# Editing a minibinder against an ATP synthase gamma chain

The target was the ATP synthase gamma chain from Lachnospiraceae.

Target sequence: MANSKEIQERMNGIRDTLKITNAMYLISSSKLRKARKNQQLVEDYFQTICNTIGDILNHMPQMEHIYLESAGQEKKGRSRRAYIVITADKGLAGAYNLNVIKLAEQEIEKYPDAKLFVIGQIGKHYFEEKNIPIEEGFLYSSQNPSLQRARNITVEVLEQFHEGRIDEVFILYTKMKNALQSEAVMMQLLPLSREQFRKRGNESRHTESFFPDARSVFNQIAPITMHGIIFSAMTESWCAELNDRMTAMDGASKSAKEMIAALKLAYNRTRQYSITQEITEVSAGAKAQKKKKARRK

Starting minibinder: SDEEERLRRQIRAMIRRAERRVEDADLDEDQRRALRRFIEGIKELLADATDEDELELLRAAMRAFLRFLKTGDPIAEAVLALL

Predicted complex (target, then binder):
């Protein structure tokens, strides 16, 4: 049975954990706000780029390009797939990393020859431990996404695409549904979807709006669109990770407060028990002394 | 305000003490990296802090963190798992 001093020391340790946890919550919250602000700063630019691709595809619906789905001809033979899998650098034990890793495993089961481009240390360690091949020279952190990192990732993947080593590229990332829920999702990066981009376009745009011509504009903006998509996926995943950390810290704070409340009750009982025990021992000692005297007589 | 300036000075001093203890402590490299990341997070919060309540929270956290670095063990695994 712990004494009252031991209970107080344990309560104080838990109170220190609460203070550290509160600071960790604020760190994650601050990073989340910064990530959302950076996302907002570039949103209009990338929307304009995506709309311009839509305008081009509505103007030239039969345009063929290596970055586009074939307009009419079915691709024959095996399609070489690549998956960009966005995981964290540090794990919360639980759903965030596991959900996107499970999605990646499902895809590898369907397409065992697919290439994996893993962002973040948790995914890298997981796939290495399972002896699932990953692209070894692909070394990118998932923390605090930047446009430059997204561009570097895009260039590396496009090099393999241009060299004919991959035909389709997908991004496996985590999307926020609401403040409490996220889900692992798959999105196709390459080829670009004609249908998805044409929904953004305006058929009334005049031909002279594309200088020097529509194909030239497409060649210039398509890579920008790709690193914008990657940046958006990385940022959404980063926000989901930060939100999961904040949720975990709220849960830990609640549990710590409950433990303090329980220890406070135990402290009060232990103090009361100690007082009662002293009174009982004095009374028992007095009774034992009286019994000794009575037996001598 | 004068109280805010005093709090910022105290927090900076605590950060410097924590940095020295993290580098001098008998820690594995994963633990050391996690503790450095926490300190860097506190530095960022301090730079962005705008009111006394935030500064008091940072000071309380740094006090608890310095006690943790001094005594160790019962909190370490839980803290490091969250970092």
């Amino acid at each position: 049975m712990a004494n009252s001093k031991e209970i107080q020391e344990r309560m104080n340790g838990i109170r220190d954990t609460l203070k550290i946890t509160n600071a960790m919550y604020l760190i994650s919250s601050s990073k989340l706000r910064k990530a959302r602000k950076n996302q907002q700063l570039v949103e209009d630019y990338f929307q304009t780029i995506c709309n311009t691709i839509g305008d081009i595809l509505n103007h030239m619906p039969q345009m063929e390009h290596i970055y586009l789905e074939s307009a009419g001809q079915e691709k024959k033979g095996r399609s070489r797939r690549a998956y960009i899998v966005i995981t964290a650098d540090k794990g919360l034990a639980g759903a965030y990393n596991l959900n996107v890793i499970k999605l990646a495993e499902q895809e590898i089961e369907k397409y065992p020859d697919a290439k994996l481009f893993v962002i973040g240390q948790i995914g890298k360690h997981y796939f290495e431990e399972k002896n699932i091949p990953i692209e070894e020279g692909f070394l990118y952190s998932s923390q605090n996404p930047s446009l430059q990192r997204a561009r570097n990732i895009t260039v590396e993947v496009l090099e393999q695409f241009h060299e004919g080593r991959i035909d389709e590229v997908f991004i496996l990332y985590t999307k926020m549904k609401n403040a409490l829920q996220s889900e692992a999702v798959m999105m196709q990066l390459l080829p670009l979807s004609r249908e998805q981009f044409r929904k953004r376009g305006n058929e009334s745009r005049h031909t002279e709006s594309f200088f020097p011509d529509a194909r030239s504009v497409f060649n210039q903006i398509a890579p920008i669109t790709m690193h914008g998509i990657i940046f958006s996926a990385m940022t959404e995943s980063w926000c989901a990770e930060l939100n999961d950390r904040m949720t975990a810290m709220d849960g830990a704070s609640k549990s710590a407060k409950e433990m303090i409340a329980a220890l406070k009750l135990a402290y009060n009982r232990t103090r009361q028990y100690s007082i009662t025990q002293e009174i009982t021992e004095v009374s028992a000692g007095a009774k034992a002394q009286k019994k000794k005297k009575a037996r001598r007589k | 305000s004068d109280e805010e300036e005093r709090l910022r000075r105290q927090i900076r001093a605590m950060i410097r003490r924590a940095e020295r203890r993290v580098e001098d402590a008998d820690l594995d490299e994963d633990q050391r990296r996690a503790l450095r990341r926490f300190i860097e997070g506190i530095k960022e919060l301090l730079a962005d802090a705008t009111d006394e309540d935030e500064l008091e929270l940072l000071r309380a956290a740094m006090r608890a963190f310095l006690r943790f670095l001094k005594t160790g063990d019962p909190i370490a695994e839980a803290v490091l798992a969250l970092l």

All structures and binding effects described here came from computation, not from measurement.

## 1. I42V + L82N

When I42V + L82N was introduced, the predicted complex was weaker, and the starting sequence remained the working design. Binder Ile42, in helix 2, had only grazed target Ala23 and Ile27. Binder Leu82, in helix 4, had rested against target Met24 and Met249, its backbone hydrogen-bonded to target Arg245. Both edits reduced nonpolar surface, but the variant could not be placed reliably, and neither could be singled out.

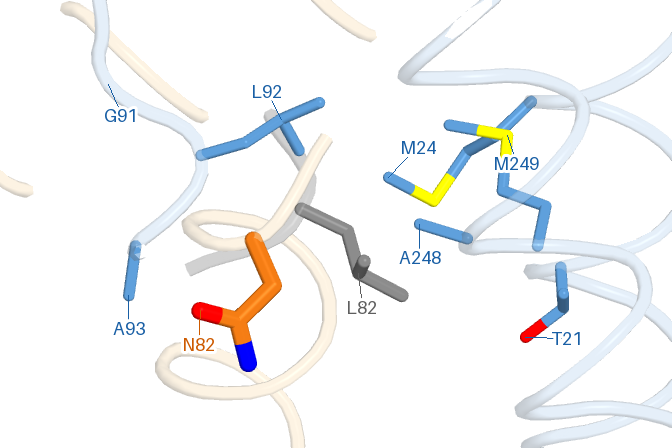
L82N laid onto the earlier pose near target Met24, Gly91, Leu92 and Met249, with the old side chain gray, the new one orange and target residues blue. In every panel, a dashed line is a polar contact in that particular model; a bond that most other predictions lack is treated as absent in the text.

## 2. A61L + I75A + L83M

The A61L + I75A + L83M variant looked, in the prediction, like a worse binder than the working design and was dropped. Binder Ala61, in helix 3, had lightly touched target Lys19, Ile20 and Ala23. Binder Ile75, in helix 4, had covered target Gly13 and Thr17, while the binder's terminal Leu83 met target Met24. Alanine at 75 may have given up useful packing, though no dependable structure emerged to confirm it.

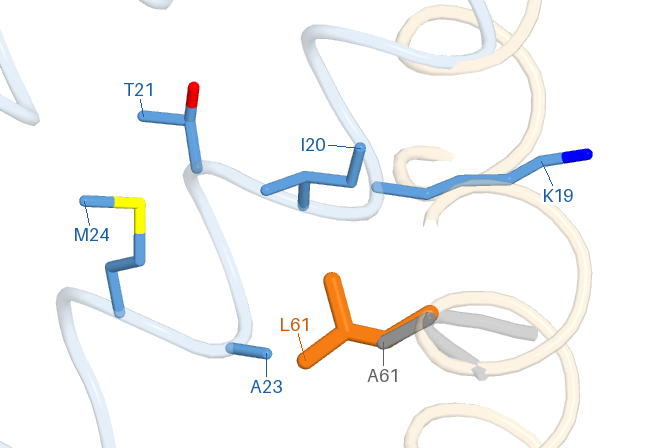
A61L laid onto the earlier pose beside target Lys19, Ile20 and Ala23.

## 3. F38W + L82I

What F38W + L82I did was reduce predicted binding, so it was set aside. Binder Phe38, in helix 2, had occupied a hydrophobic patch formed by target Ile20, Ala23, Met24 and Ile27. Tryptophan may have been too bulky there, or isoleucine's branch may have fitted poorly where binder Leu82 met target Met24 and Met249. The variant's position was too uncertain to tell.

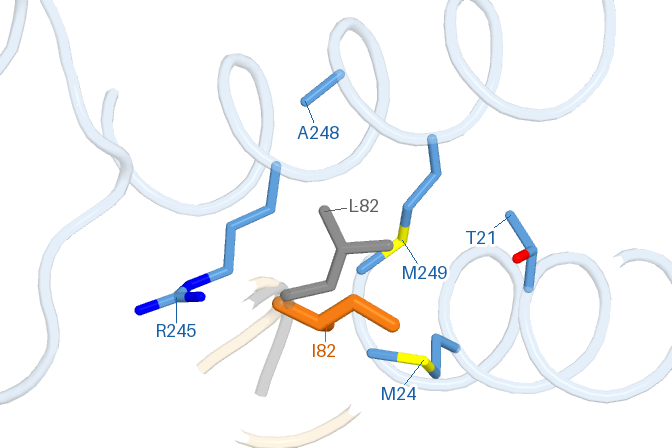
L82I laid onto the earlier pose near target Met24, Arg245 and Met249.

## 4. F38D + L45Y + L83M

For F38D + L45Y + L83M, the model reported severely impaired binding, with no credible arrangement of the complex, and the working design stood. Aspartate replaced the binder's Phe38 ring with a charge facing nonpolar target residues, which was probably costly. Tyrosine also added bulk and a hydroxyl where binder Leu45, in helix 2, had lain against target Leu26 and Ile27. The effect of methionine at the binder's terminus could not be separated from these.

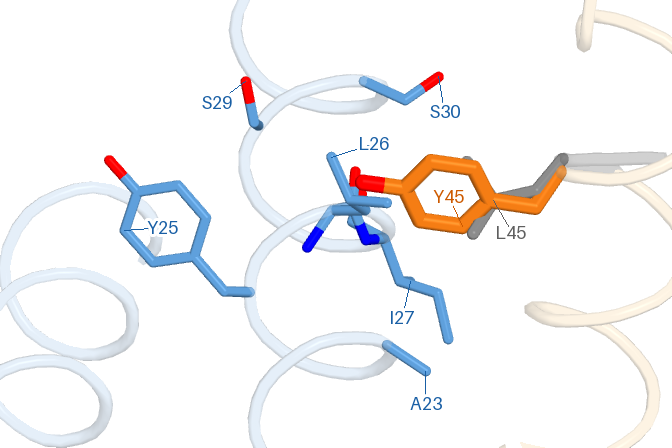
L45Y laid onto the earlier pose near target Leu26, Ile27 and Ser30.

## 5. D73N + I75M + L82N

The D73N + I75M + L82N change greatly helped predicted binding and gave the new working design. Binder position 73, in a loop, lost its negative charge but had no lasting target contact before or after. Binder Met75 kept the contact with target Thr17 and lost that with Gly13. Binder Asn82 stayed against target Met249, giving up target Met24 and the backbone bond to Arg245.

These contacts did not explain the gain. Since L82N had also appeared in variant 1, its effect evidently depended on, or was outweighed by, the accompanying edits.

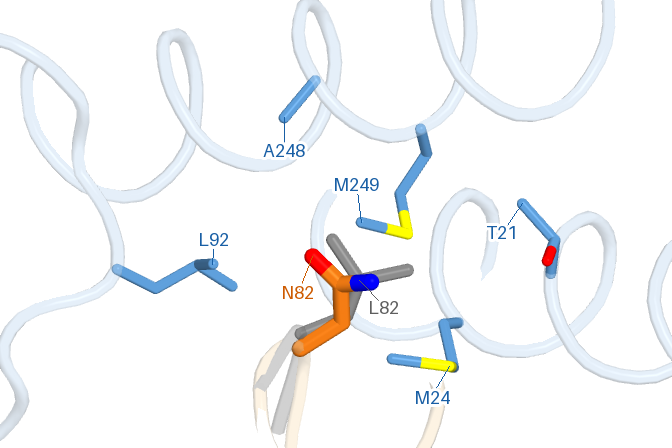
L82N near target Met24, Leu92 and Met249.

## 6. L45F + F65L

When L45F + F65L was introduced, the modelled complex was far weaker, and the edits were discarded. Binder Leu45 had fitted against target Leu26 and Ile27, where a rigid ring may have been hard to accommodate. Binder Phe65, in helix 3, had only brushed target Ile20, although shrinking it could have disturbed the binder's own core. No reliable placement was available to distinguish these possibilities.

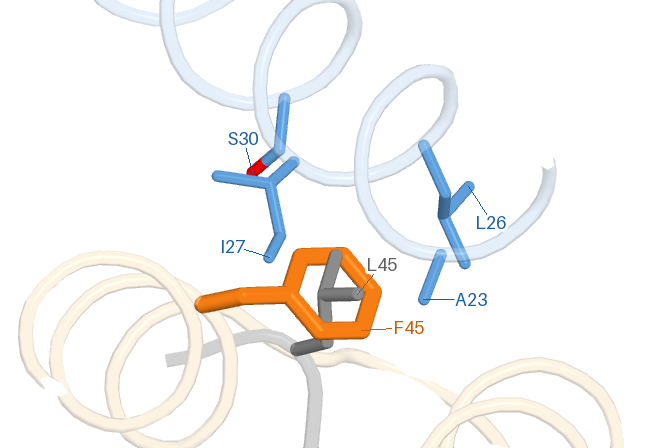
L45F near target Ala23, Leu26, Ile27 and Ser30.

## 7. D48E + A60G

The D48E + A60G variant looked like a better binder in the prediction and became the working design. Binder Asp48, in helix 2, had formed a salt bridge with target Lys34. Glutamate, one methylene longer, kept that bridge, added another to target Arg33 and hydrogen-bonded to target Ser30. Binder Glu44 also gained a bridge to target Lys34.

In binder helix 3, glycine at 60 retained only a trace of alanine's contact with target Lys19. The extended polar network was therefore the likelier source of the gain, though neither edit was tested alone.

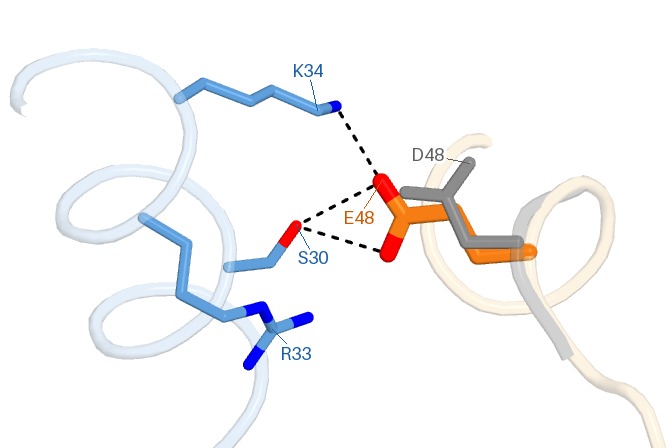
D48E with target Ser30, Arg33 and Lys34.

## 8. F38L + E48D

What F38L + E48D did was sharply reduce predicted binding, leaving no trustworthy pose, and it was not kept. Leucine preserved the hydrophobic character of binder Phe38 but offered less surface to target Ile20, Ala23, Met24 and Ile27. Aspartate at binder position 48 restored the shorter side chain, which had earlier reached target Lys34 but not Ser30 or Arg33. Both edits could have contributed.

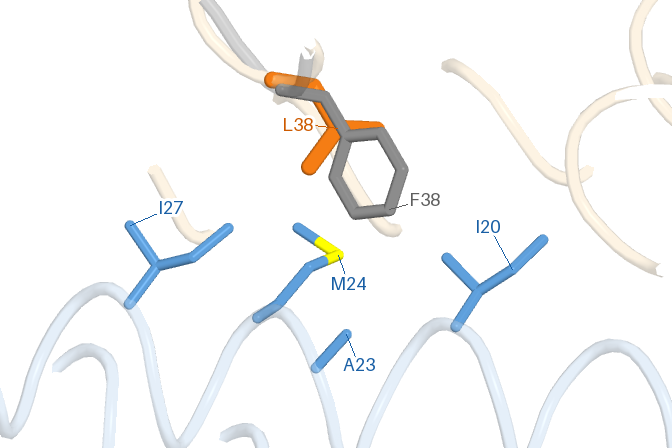
F38L laid onto the earlier pose against target Ile20, Ala23, Met24 and Ile27.

## 9. F38V + A64K + M75R

The model's verdict on F38V + A64K + M75R was heavily impaired binding, so the working design was unchanged. Valine was probably too small to cover the patch under binder Phe38. Binder Ala64, in helix 3, had sat close against target Asp16, Lys19 and Ile20, where lysine could have met crowding and a like charge. Arginine put another charge where binder Met75 touched target Thr17. With no settled structure, these remained inferences.

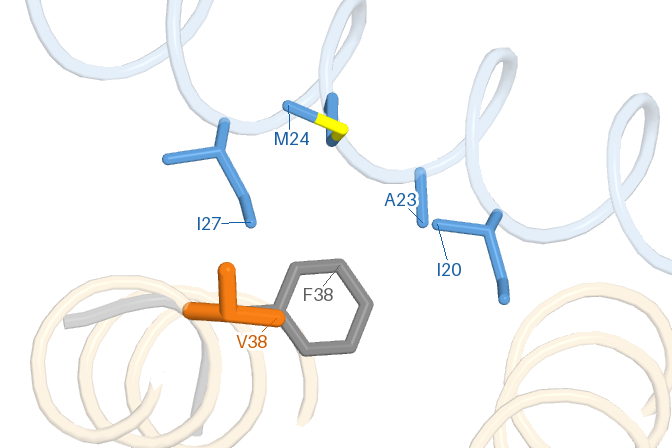
F38V laid onto the earlier pose facing target Ile20, Ala23, Met24 and Ile27.

## 10. E44D + L45F

The E44D + L45F change badly hurt predicted binding and was abandoned. The complex could not be modelled with confidence. Shortening binder Glu44, in helix 2, may have pulled its carboxylate away from target Lys34. This was also another loss involving an aromatic ring at binder position 45, consistent with limited room beside target Leu26 and Ile27.

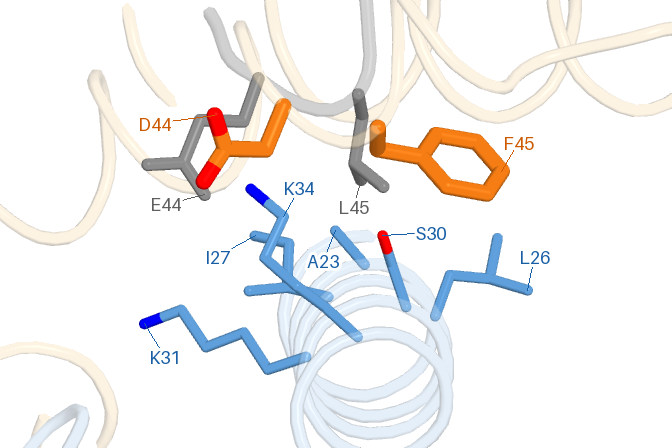
L45F + E44D near target Leu26, Ile27 and Lys34.

## 11. V79Y + L83M

When V79Y + L83M was introduced, the predicted complex was tighter, and both edits were carried forward. In the working design, binder Val79, in helix 4, had scarcely reached target Ile20 and Met24. Tyrosine spread across target Thr17, Thr21, Met24, Leu92, Met249 and Ala252, apparently filling space that valine left empty.

Binder Leu83 had made only glancing contact with target Met24, Lys90 and Arg245, whereas flexible methionine settled against target Met24 and Ile27. Binder Asn82 left target Met249 for Gly91 and hydrogen-bonded to its backbone. L83M had accompanied earlier losses, so the credit belonged to this pair.

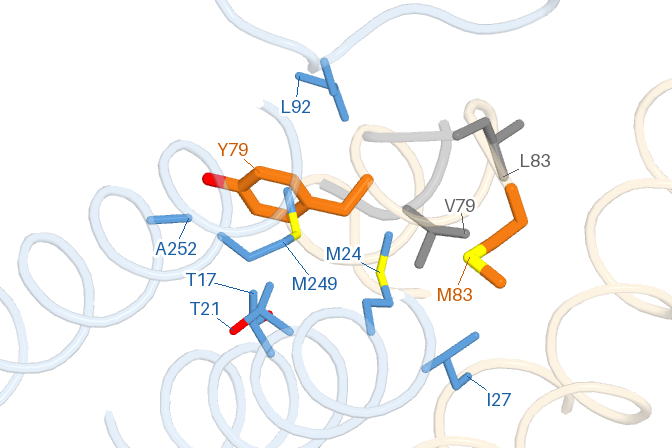
V79Y + L83M among target Thr17, Thr21, Met24, Ile27, Leu92, Met249 and Ala252.

## 12. R17E + A61I

The R17E + A61I variant looked like a much worse binder in the model and was not retained. Binder Arg17, in helix 1, had no persistent target contact, and binder Ala61 only skimmed target Lys19, Ile20 and Ala23. The variant gave no convincing pose, and the old contacts did not explain the loss. The charge reversal might have acted indirectly, through the binder's fold or overall charge.

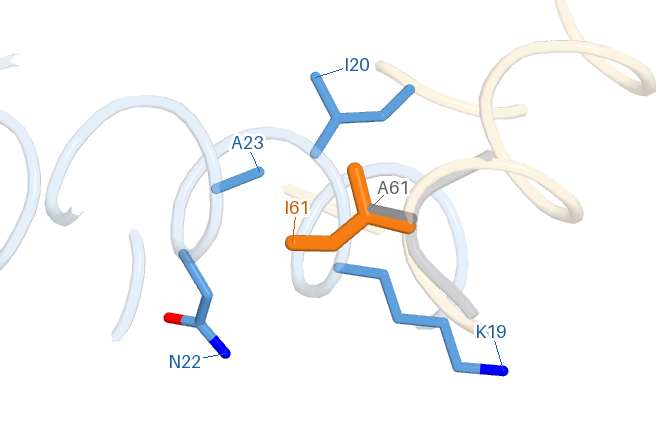
A61I laid onto the earlier pose near target Lys19, Ile20 and Ala23.

## 13. L45T + M75K + A76V

What L45T + M75K + A76V did was lower predicted binding, and the working design stayed. The binder adopted a different pose. Its Thr45 met target Met24 and Ile27, where leucine had met Leu26 and Ile27. Binder Met75 had lain against target Thr17 and Met259, but lysine only grazed Arg10 and Met259. In binder helix 4, Val76 engaged target Ile14 and Met259, replacing alanine's faint contacts with Thr17 and Ile20. The new contacts apparently did not compensate for trading nonpolar side chains at 45 and 75 for polar ones.

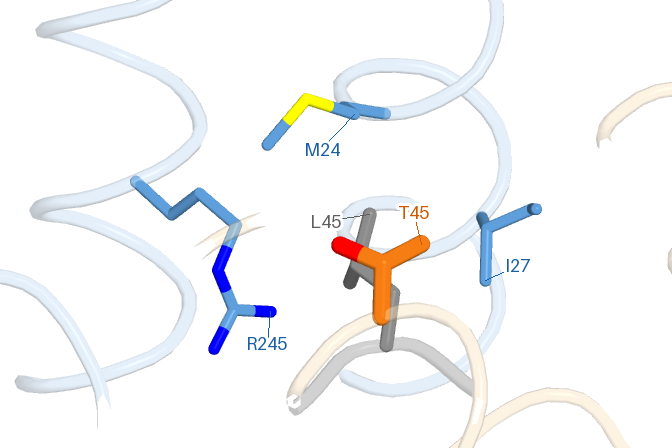
L45T near target Met24, Ile27 and Arg245, with the old binder laid onto the new pose.

## 14. F38K + N82A

For F38K + N82A, the model returned strongly impaired binding with no assured placement, and the edits were rejected. Lysine brought a charge to the hydrophobic patch that binder Phe38 had covered. Alanine removed the amide of binder Asn82, a residue that had hydrogen-bonded to the backbone of target Gly91 and nestled against Gly91 and Leu92. Either change could have been damaging.

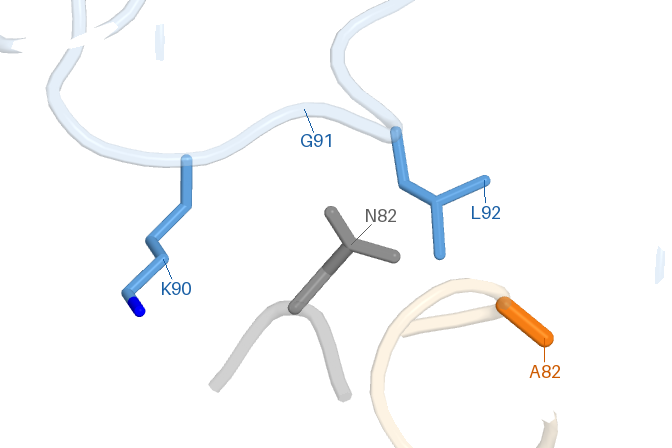
N82A laid onto the earlier pose beside target Lys90, Gly91 and Leu92.

## 15. R36Q + R37K + L57Q + A61I

The R36Q + R37K + L57Q + A61I change helped predicted binding and was adopted. In binder helix 2, position 36 had no stable target contact with either residue. Binder Arg37 had sat near the like charge of target Lys90, whereas lysine hydrogen-bonded to target Gln143. In binder helix 3, Gln57 loosened leucine's contact with target Leu26, while Ile61 pressed against target Ala23.

Binder Phe38 and Ala64 both lost contact with target Ile20, and binder Arg67 was no longer close to the like charge of target Lys19. Reduced repulsion and the new contacts may have outweighed the lost packing. The result also showed that A61I, present in variant 12, was tolerated in this combination.

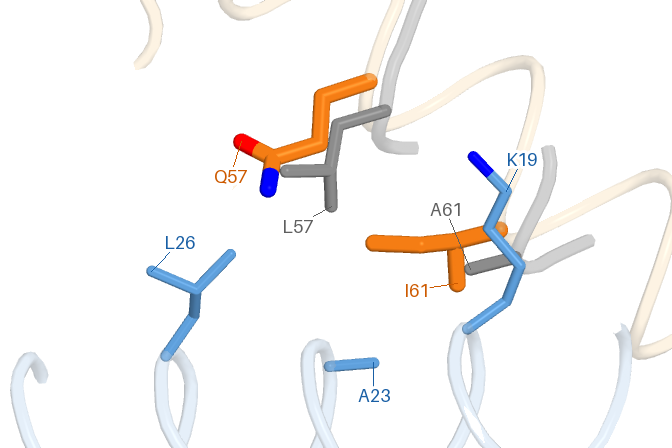
A61I + L57Q near target Lys19, Ala23 and Leu26.

## The resulting design

Variant 15 was the best overall, with a confidently modelled interface and much better predicted binding than the start. It carried R36Q + R37K + D48E + L57Q + A60G + A61I + D73N + I75M + V79Y + L82N + L83M.

Final sequence: SDEEERLRRQIRAMIRRAERRVEDADLDEDQRRALQKFIEGIKELLAEATDEDELEQLRGIMRAFLRFLKTGNPMAEAYLANM

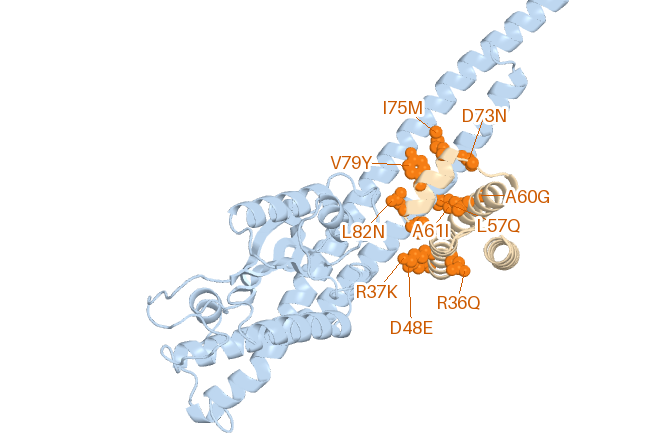
The whole final complex, with the target pale blue, the binder pale orange and side chains that differ from the start as orange spheres.

## What the predictions favored

The predictions favored nonpolar coverage of the target helix from Thr17 to Ile27. Binder Phe38 lay over target Ala23, Met24 and Ile27, and binder Leu45 over Leu26 and Ile27. Every variant replacing either fared worse, although each carried other edits too. Around them, the favored binder residues were isoleucine at 61 against target Ala23, methionine at 75 against Thr17 and Met259, leucine at 80 against Ile20, and methionine at 83 against Met24 and Ile27. Binder position 79 suited a large aromatic, with tyrosine reaching from target Thr17 to Met249 and Ala252.

At the edges, the models favored complementary polar groups with enough reach. Binder Glu44 and Glu48 engaged the basic patch at target Arg33 and Lys34, and binder Arg67 paired with target Asp16. Binder Lys37 hydrogen-bonded to target Gln143, binder Asn82 to the Gly91 backbone and, in the final model, binder Asn73 to Thr17 and the Gly13 backbone.

With the caution that edits always came in groups, the predictions argued against replacing binder Phe38, putting an aromatic or threonine at 45, shortening the acids at 44 and 48, exchanging the small Ala64 for lysine, placing a positive charge at 75, or trimming Asn82 to alanine.